Designing a nanobody against Mytilus profilin

The target, profilin from Mytilus: MATVGETPVSYDNSMDVSRIGNTSLQEECLLKLWNEYITESLIESTPCEIGIYEWKNNRTIVTTKKFKISAEELDHIKDGMECPNIVYRKGVTVDGYHYNVQVADGKYGIYARTLDKGCTVCKTFSMLIIATNGNGVKSSKCNEEIMKLGDYLQRLGL

The starting binder, a 124-residue nanobody: QVQLQESGGGLVQAGGSLRLSCATSTHLSSKYVVAWFRQAPGKEREFVAVLLWGSGSADYANSVKNRFTISRDNAKNTVYLQMNSLKPEDTAVYYCAATDLFKAGLSSEYWDNWGQGTQVTVSS

Predicted structure:
């Protein structure tokens, strides 16, 4: 089991999620291709850092190289996805950076920002996508691309 | 729906080479992946190699890394598996499979388009 420099810890050996047997080596193959498609084909001109997690167990599906989030930060975001007042009141934090929530719809998305950085959260049926953009990148553009990815994953039943 | 047709299997001596082909019925979207799986008698299908159609980037199971190369010819809608330094343990029916990258997994149940398979037999 690969712990991708990440703080979310899942000890879930669920046969549904981790049914890949000796999966750590084989999962790296698909994680590499997911990362490449996301960074080079899908979000080519919009530099964002992205993490994608299974909703039910927080298992890491893919992260970009610089994306980091703690278990506490991830759980707070998940709470805010279901109860927006939590994140309207406290904002969200990713890798220690705090973002003020602009929109949280209580089901599919959180859009948050600081003065010059942004954070987009998108939930699909089974996944949670978290993206951050830094200076010099329009947060609305990052948000648009992430919501497109989320819509696409939902059309696939994910 | 994508239809897949494998070819190029056969009998080869240990240490030899073969190239398998997988022709696709349509031009694949850039987000599709094509993989090779193999199934030895009495065993489950096991992952061999995968290629992201849009970029041509590839990865491999450890057991074939540095001996096998997956590639594609975009104009011919064809994926190849070049198999070098073949061993008797590589004897299997080889299948190509295709699906959307985001649906893919390393187990065979994650793939919704399959060819009929081509036999590779490596004799000692």

The site is largely helical. On the target, L30, L33, W34, Y37, L149, Y152, L153 and L156 offer hydrophobic surface, with charged K32, E36 and E40 alongside. The nanobody meets it with all three CDR loops and a little framework. Numbering runs sequentially along each chain, without an antibody scheme.

All structures and binding effects here are computed, not measured. Each variant is built on and compared with the baseline, the best design so far. Edits always refer to the binder.

1. Is L101F tolerated without loss of predicted affinity? No, the loss is large. In the baseline, this CDR3 leucine lies against the target's L33, W34 and Y37, and its backbone hydrogen-bonds to W34. With phenylalanine, no reliable binding pose emerges. A rigid ring may be too bulky for a space that suits a branched side chain.

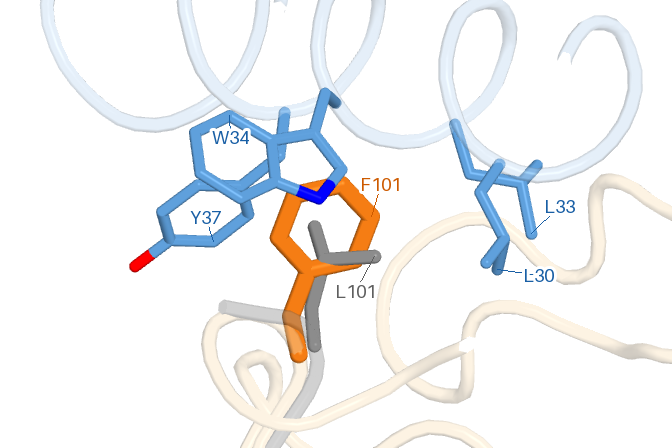
L101F, overlaid on the baseline pose, beside the target's L30, L33, W34 and Y37, with the old side chain gray, the new one orange and target residues blue. The close-ups each come from a single predicted structure, whose polar contacts are dashed; the text counts only contacts that most of the models share.

2. How does predicted affinity change with F102I? It falls sharply. This CDR3 phenylalanine touches the target's W34, Y37, L149, Y152 and L153, bridging two helical stretches. The isoleucine variant cannot be placed with confidence, which suggests that hydrophobicity alone is not enough here.

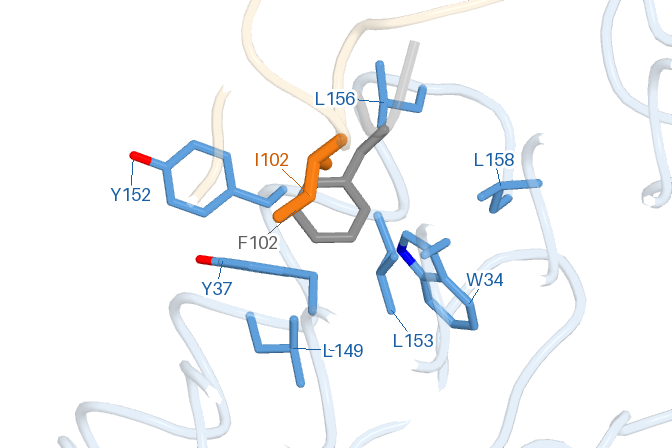
F102I among the target's W34, Y37, L149, Y152 and L153.

3. Does F102L tend to improve or spoil modelled binding? It spoils it badly. Leucine branches farther from the backbone than isoleucine, yet it too yields no dependable pose. Both probably lack the reach and flat face that phenylalanine presents to the target's aromatic residues.

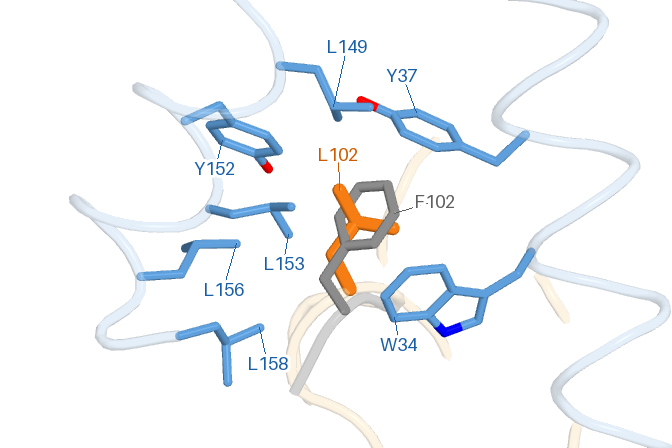
F102L with the target's W34, Y37, L149, Y152 and L153.

4. In which direction is G105K predicted to shift affinity? Downward. The CDR3 glycine only grazes the target's L30, and lysine does no more. The contacts leave the drop unexplained, though a charge may sit poorly near this hydrophobic surface.

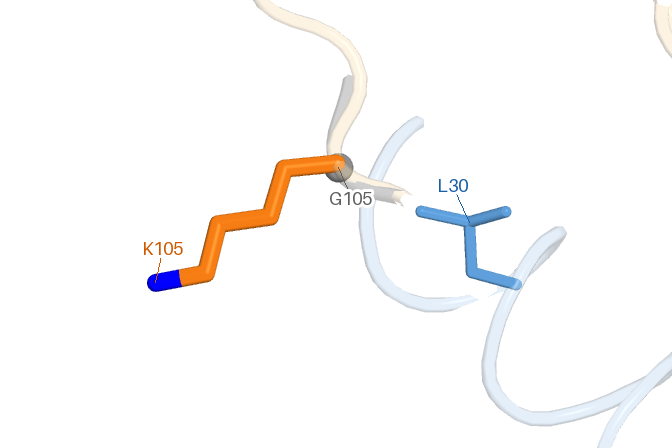
G105K next to the target's L30.

5. What is the predicted binding consequence of S55L? Decline. The CDR2 serine hydrogen-bonds to the target's E36, whereas leucine merely rests against E36 and E40. An acidic patch likely prefers a hydrogen-bond donor to a hydrocarbon.

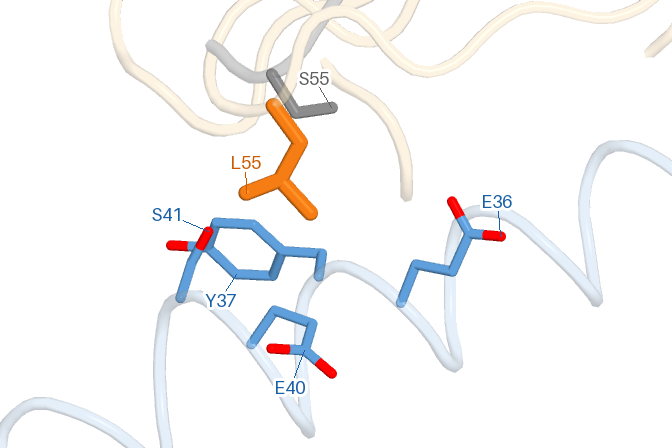
S55L near the target's E36, Y37, E40 and S41.

6. Are K31A, S57R and F102W tolerated together? No, predicted affinity drops steeply. In the baseline, K31 in CDR1 leans on the target's Y37 and Y152, S57 in CDR2 hydrogen-bonds to E36, and F102 sits in its hydrophobic cluster. The variant has no trustworthy pose. Tryptophan may be too large, but the three effects cannot be separated.

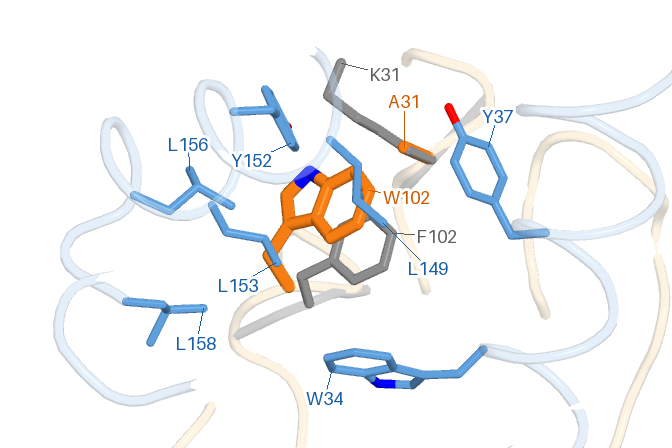
F102W and K31A, overlaid on the baseline pose, with the target's W34, Y37 and Y152 among the residues shown.

7. What happens to predicted affinity with D59V, F102Y and G105R? It falls a long way. In CDR2, valine keeps the aspartate's contact with the target's C29 and adds L33. Y102 retains the phenylalanine's partners and gains L156, while R105 only brushes L30 and L158. The binder repositions, and its framework F47 leaves C29. Burying a hydroxyl or adding a charge could be costly, but no single edit can be blamed.

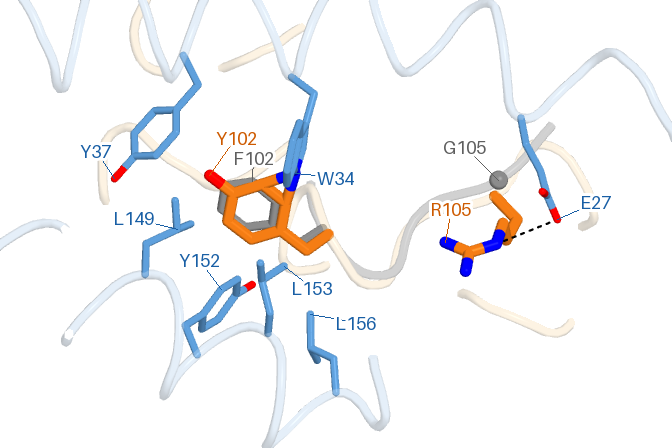
F102Y and G105R with target residues including E27, W34, Y37 and Y152.

8. Is L106A expected to help or harm binding? It harms it. The CDR3 leucine covers the target's Q26 and L30; alanine touches E27 instead, and the binder settles differently. The backbone of binder residues 102 to 104 gains hydrogen bonds to the target's R155, but K31 and D100 lose their links to Y152, and A58 its bond to K32. The larger side chain seems to help hold the nanobody in position.

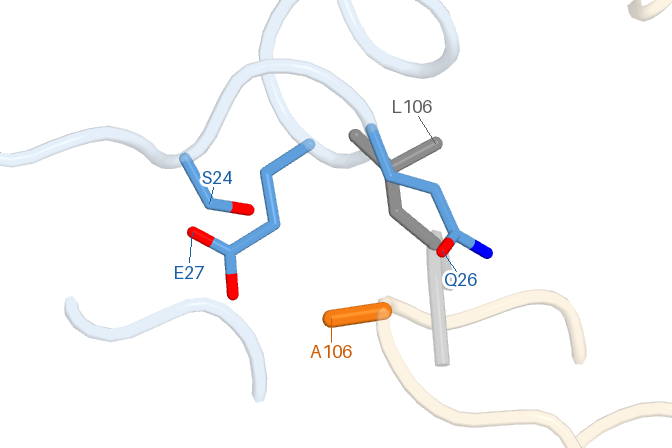
L106A near the target's S24, Q26 and E27, with the old binder overlaid on the new pose.

9. Which way does K103R move predicted affinity? Neither way; it stays about level. Arginine lies against the target's L156 just as this CDR3 lysine does, as befits another long, positive side chain. Elsewhere, the binder's F102 gains contact with L156 and its S55 loses the bond to E36. The baseline keeps lysine.

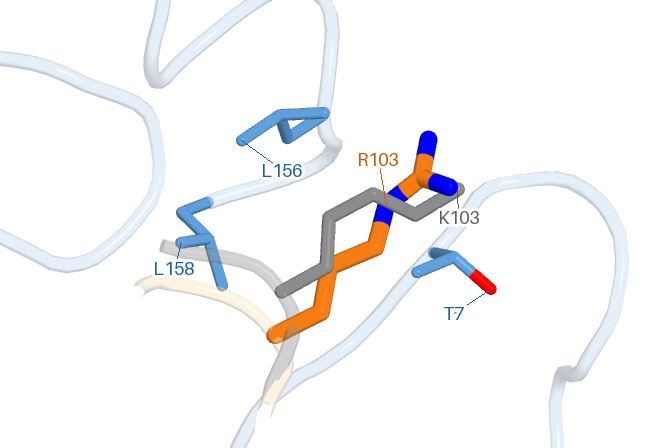
K103R beside the target's T7, L156 and L158.

10. What verdict sums up the modelled effect of S30M on binding? Decline. The CDR1 serine skims the target's Y37, and methionine only skims S41. The binder's S55 also loses its bond to E36, and F102 its contact with L149. The added bulk may disturb the fit while gaining little itself.

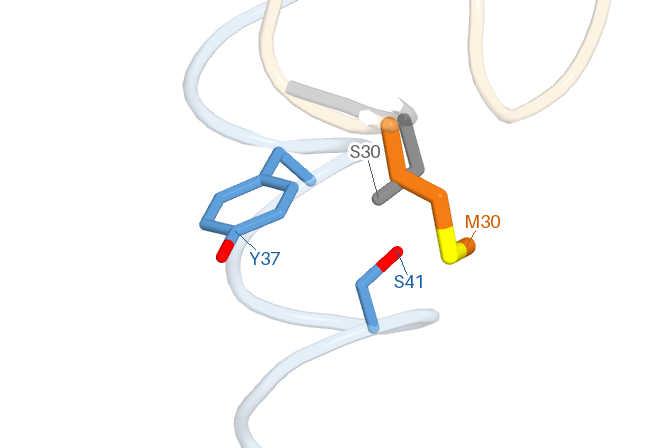
S30M with the target's Y37 and S41.

11. Can the binder take K31S, S55H and G105L without losing predicted affinity? Yes, and it even improves greatly. S31 keeps the lysine's contact with the target's Y37 and now hydrogen-bonds to Y152. H55 trades the serine's bond to E36 for one to E40. L105 nestles against the target's L30, L31 and W34, where glycine hardly reached L30.

As the binder reorients, its F37 meets the target's Q26, K103 meets L158 and L106 meets E54. Meanwhile its A58 loses the bond to K32, L101 leaves L33 and F102 leaves Y152. Each new side chain looks well matched to its surroundings, but the credit belongs to the set. This variant becomes the baseline.

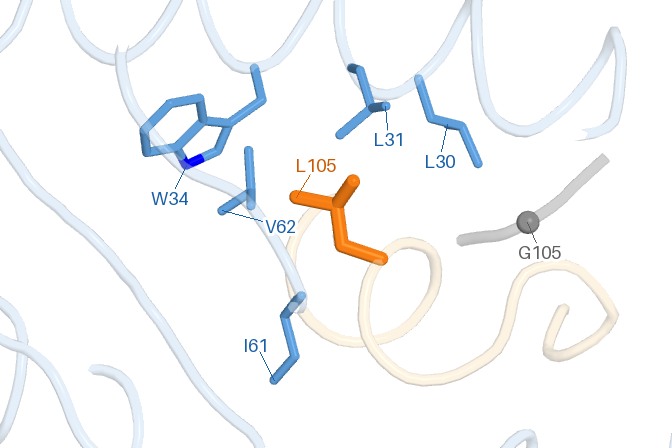
G105L with the target's L30, L31, W34, I61 and V62, the old binder overlaid on the new pose.

12. How does predicted affinity respond to L51D, L101W and A104V? It plunges. In the baseline, L51 in CDR2 has only glancing contact with the target's L33, while L101 lies against W34 and Y37, and A104 in CDR3 against L30. No convincing pose is found for the variant. Crowding at 101 would echo L101F, though the new charge at 51 or the bulk at 104 could also be responsible.

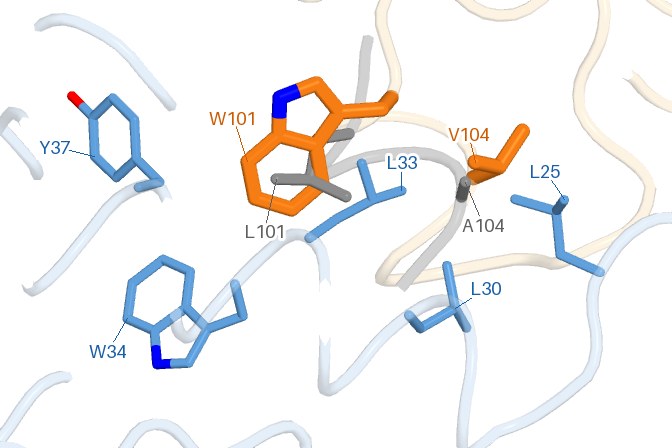
L101W and A104V near the target's L25, L30, L33, W34 and Y37.

13. Does S107H tend to strengthen or weaken modelled binding? It strengthens it. The CDR3 serine just brushes the target's Y11, and histidine just brushes L158. Such faint contacts do not account for the gain. The edit joins the baseline.

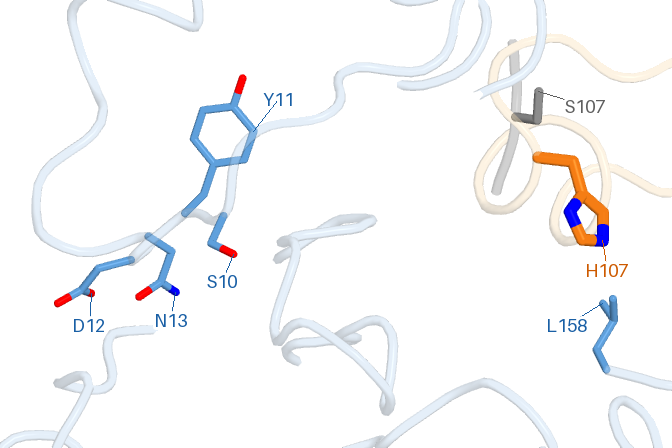
S107H near the target's S10, Y11, D12, N13 and L158.

14. In which direction does K103M push predicted affinity? Downward. Methionine preserves the lysine's contact with the target's L158. The binder even gains hydrogen bonds, from H55 to the target's S41 and from W111 to Q26, so the contacts do not explain the result. Since arginine was tolerated on the earlier baseline, positive charge may matter here.

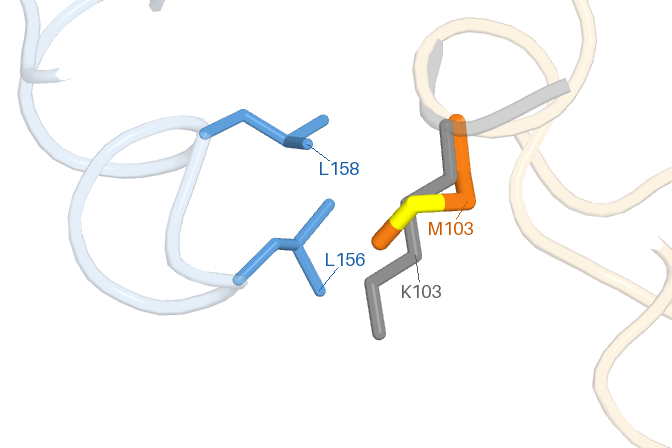
K103M beside the target's L156 and L158.

15. What does D100P mean for predicted binding? Collapse. The CDR3 aspartate hydrogen-bonds to the target's Y152 and touches both Y152 and L156; proline keeps only L156. The binder's S29 also loses its bond to Y152 and L105 leaves the target's L31, while framework E44 newly meets G21. Proline cannot replace the carboxylate's hydrogen bond and may distort the loop as well.

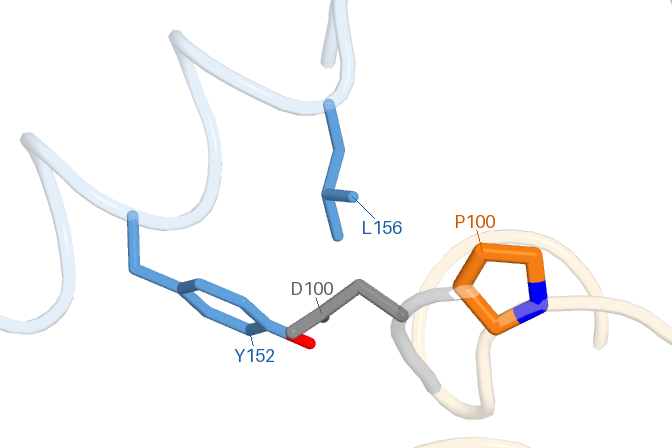
D100P with the target's Y152 and L156.

16. Is V33L tolerated without a predicted loss of affinity? Yes, and affinity rises. This CDR1 valine touches the target's L30, whereas leucine reaches the target's own L33. The binder adjusts its position: its S29 gains packing with Y152, S57 with E36, and F37 moves from Q26 to T23. Its F47 leaves C29 and L105 leaves L30. The longer side chain plausibly fits this hydrophobic surface better, and the edit is kept.

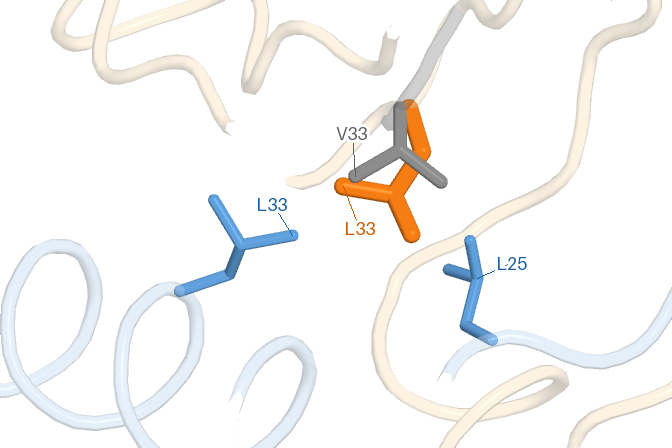
V33L near the target's L25 and L33, with the old binder overlaid on the new pose.

The best design overall carries K31S, V33L, S55H, G105L and S107H. It is predicted to bind far better than the starting nanobody, with a confidently modelled interface.

Its sequence: QVQLQESGGGLVQAGGSLRLSCATSTHLSSSYLVAWFRQAPGKEREFVAVLLWGHGSADYANSVKNRFTISRDNAKNTVYLQMNSLKPEDTAVYYCAATDLFKALLHSEYWDNWGQGTQVTVSS

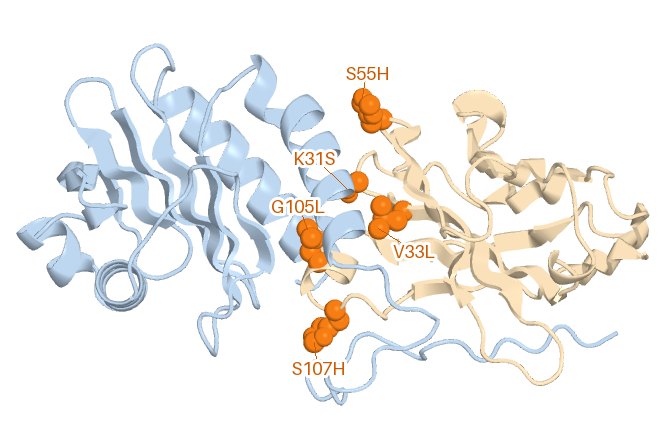
The whole final complex, with the target pale blue, the binder pale orange and the side chains that differ from the start as orange spheres.

What does this target want from a binder? The predictions favor a closely fitted hydrophobic CDR3: leucine at 101 against the target's L33, W34 and Y37, and phenylalanine at 102 against W34, Y37, I52, L149 and L153. Leucine also suits 106, which ends up by the target's E54, I61 and M127, and CDR1 position 33.

Around that core, they favor hydrogen bonds to the target's Y152, supplied by the binder's D100, S29 and S31, along with a positive side chain at 103 and histidine at 107. S31, H55 by the target's E40, and L105 by W34 are supported only as a group.

The predictions argue against larger rings at 101, aliphatic replacements at 102, proline at 100, alanine at 106, lysine at 105, leucine at 55, and methionine at 30 or 103. Tyrosine and tryptophan at 102 look risky too, though neither was tried alone.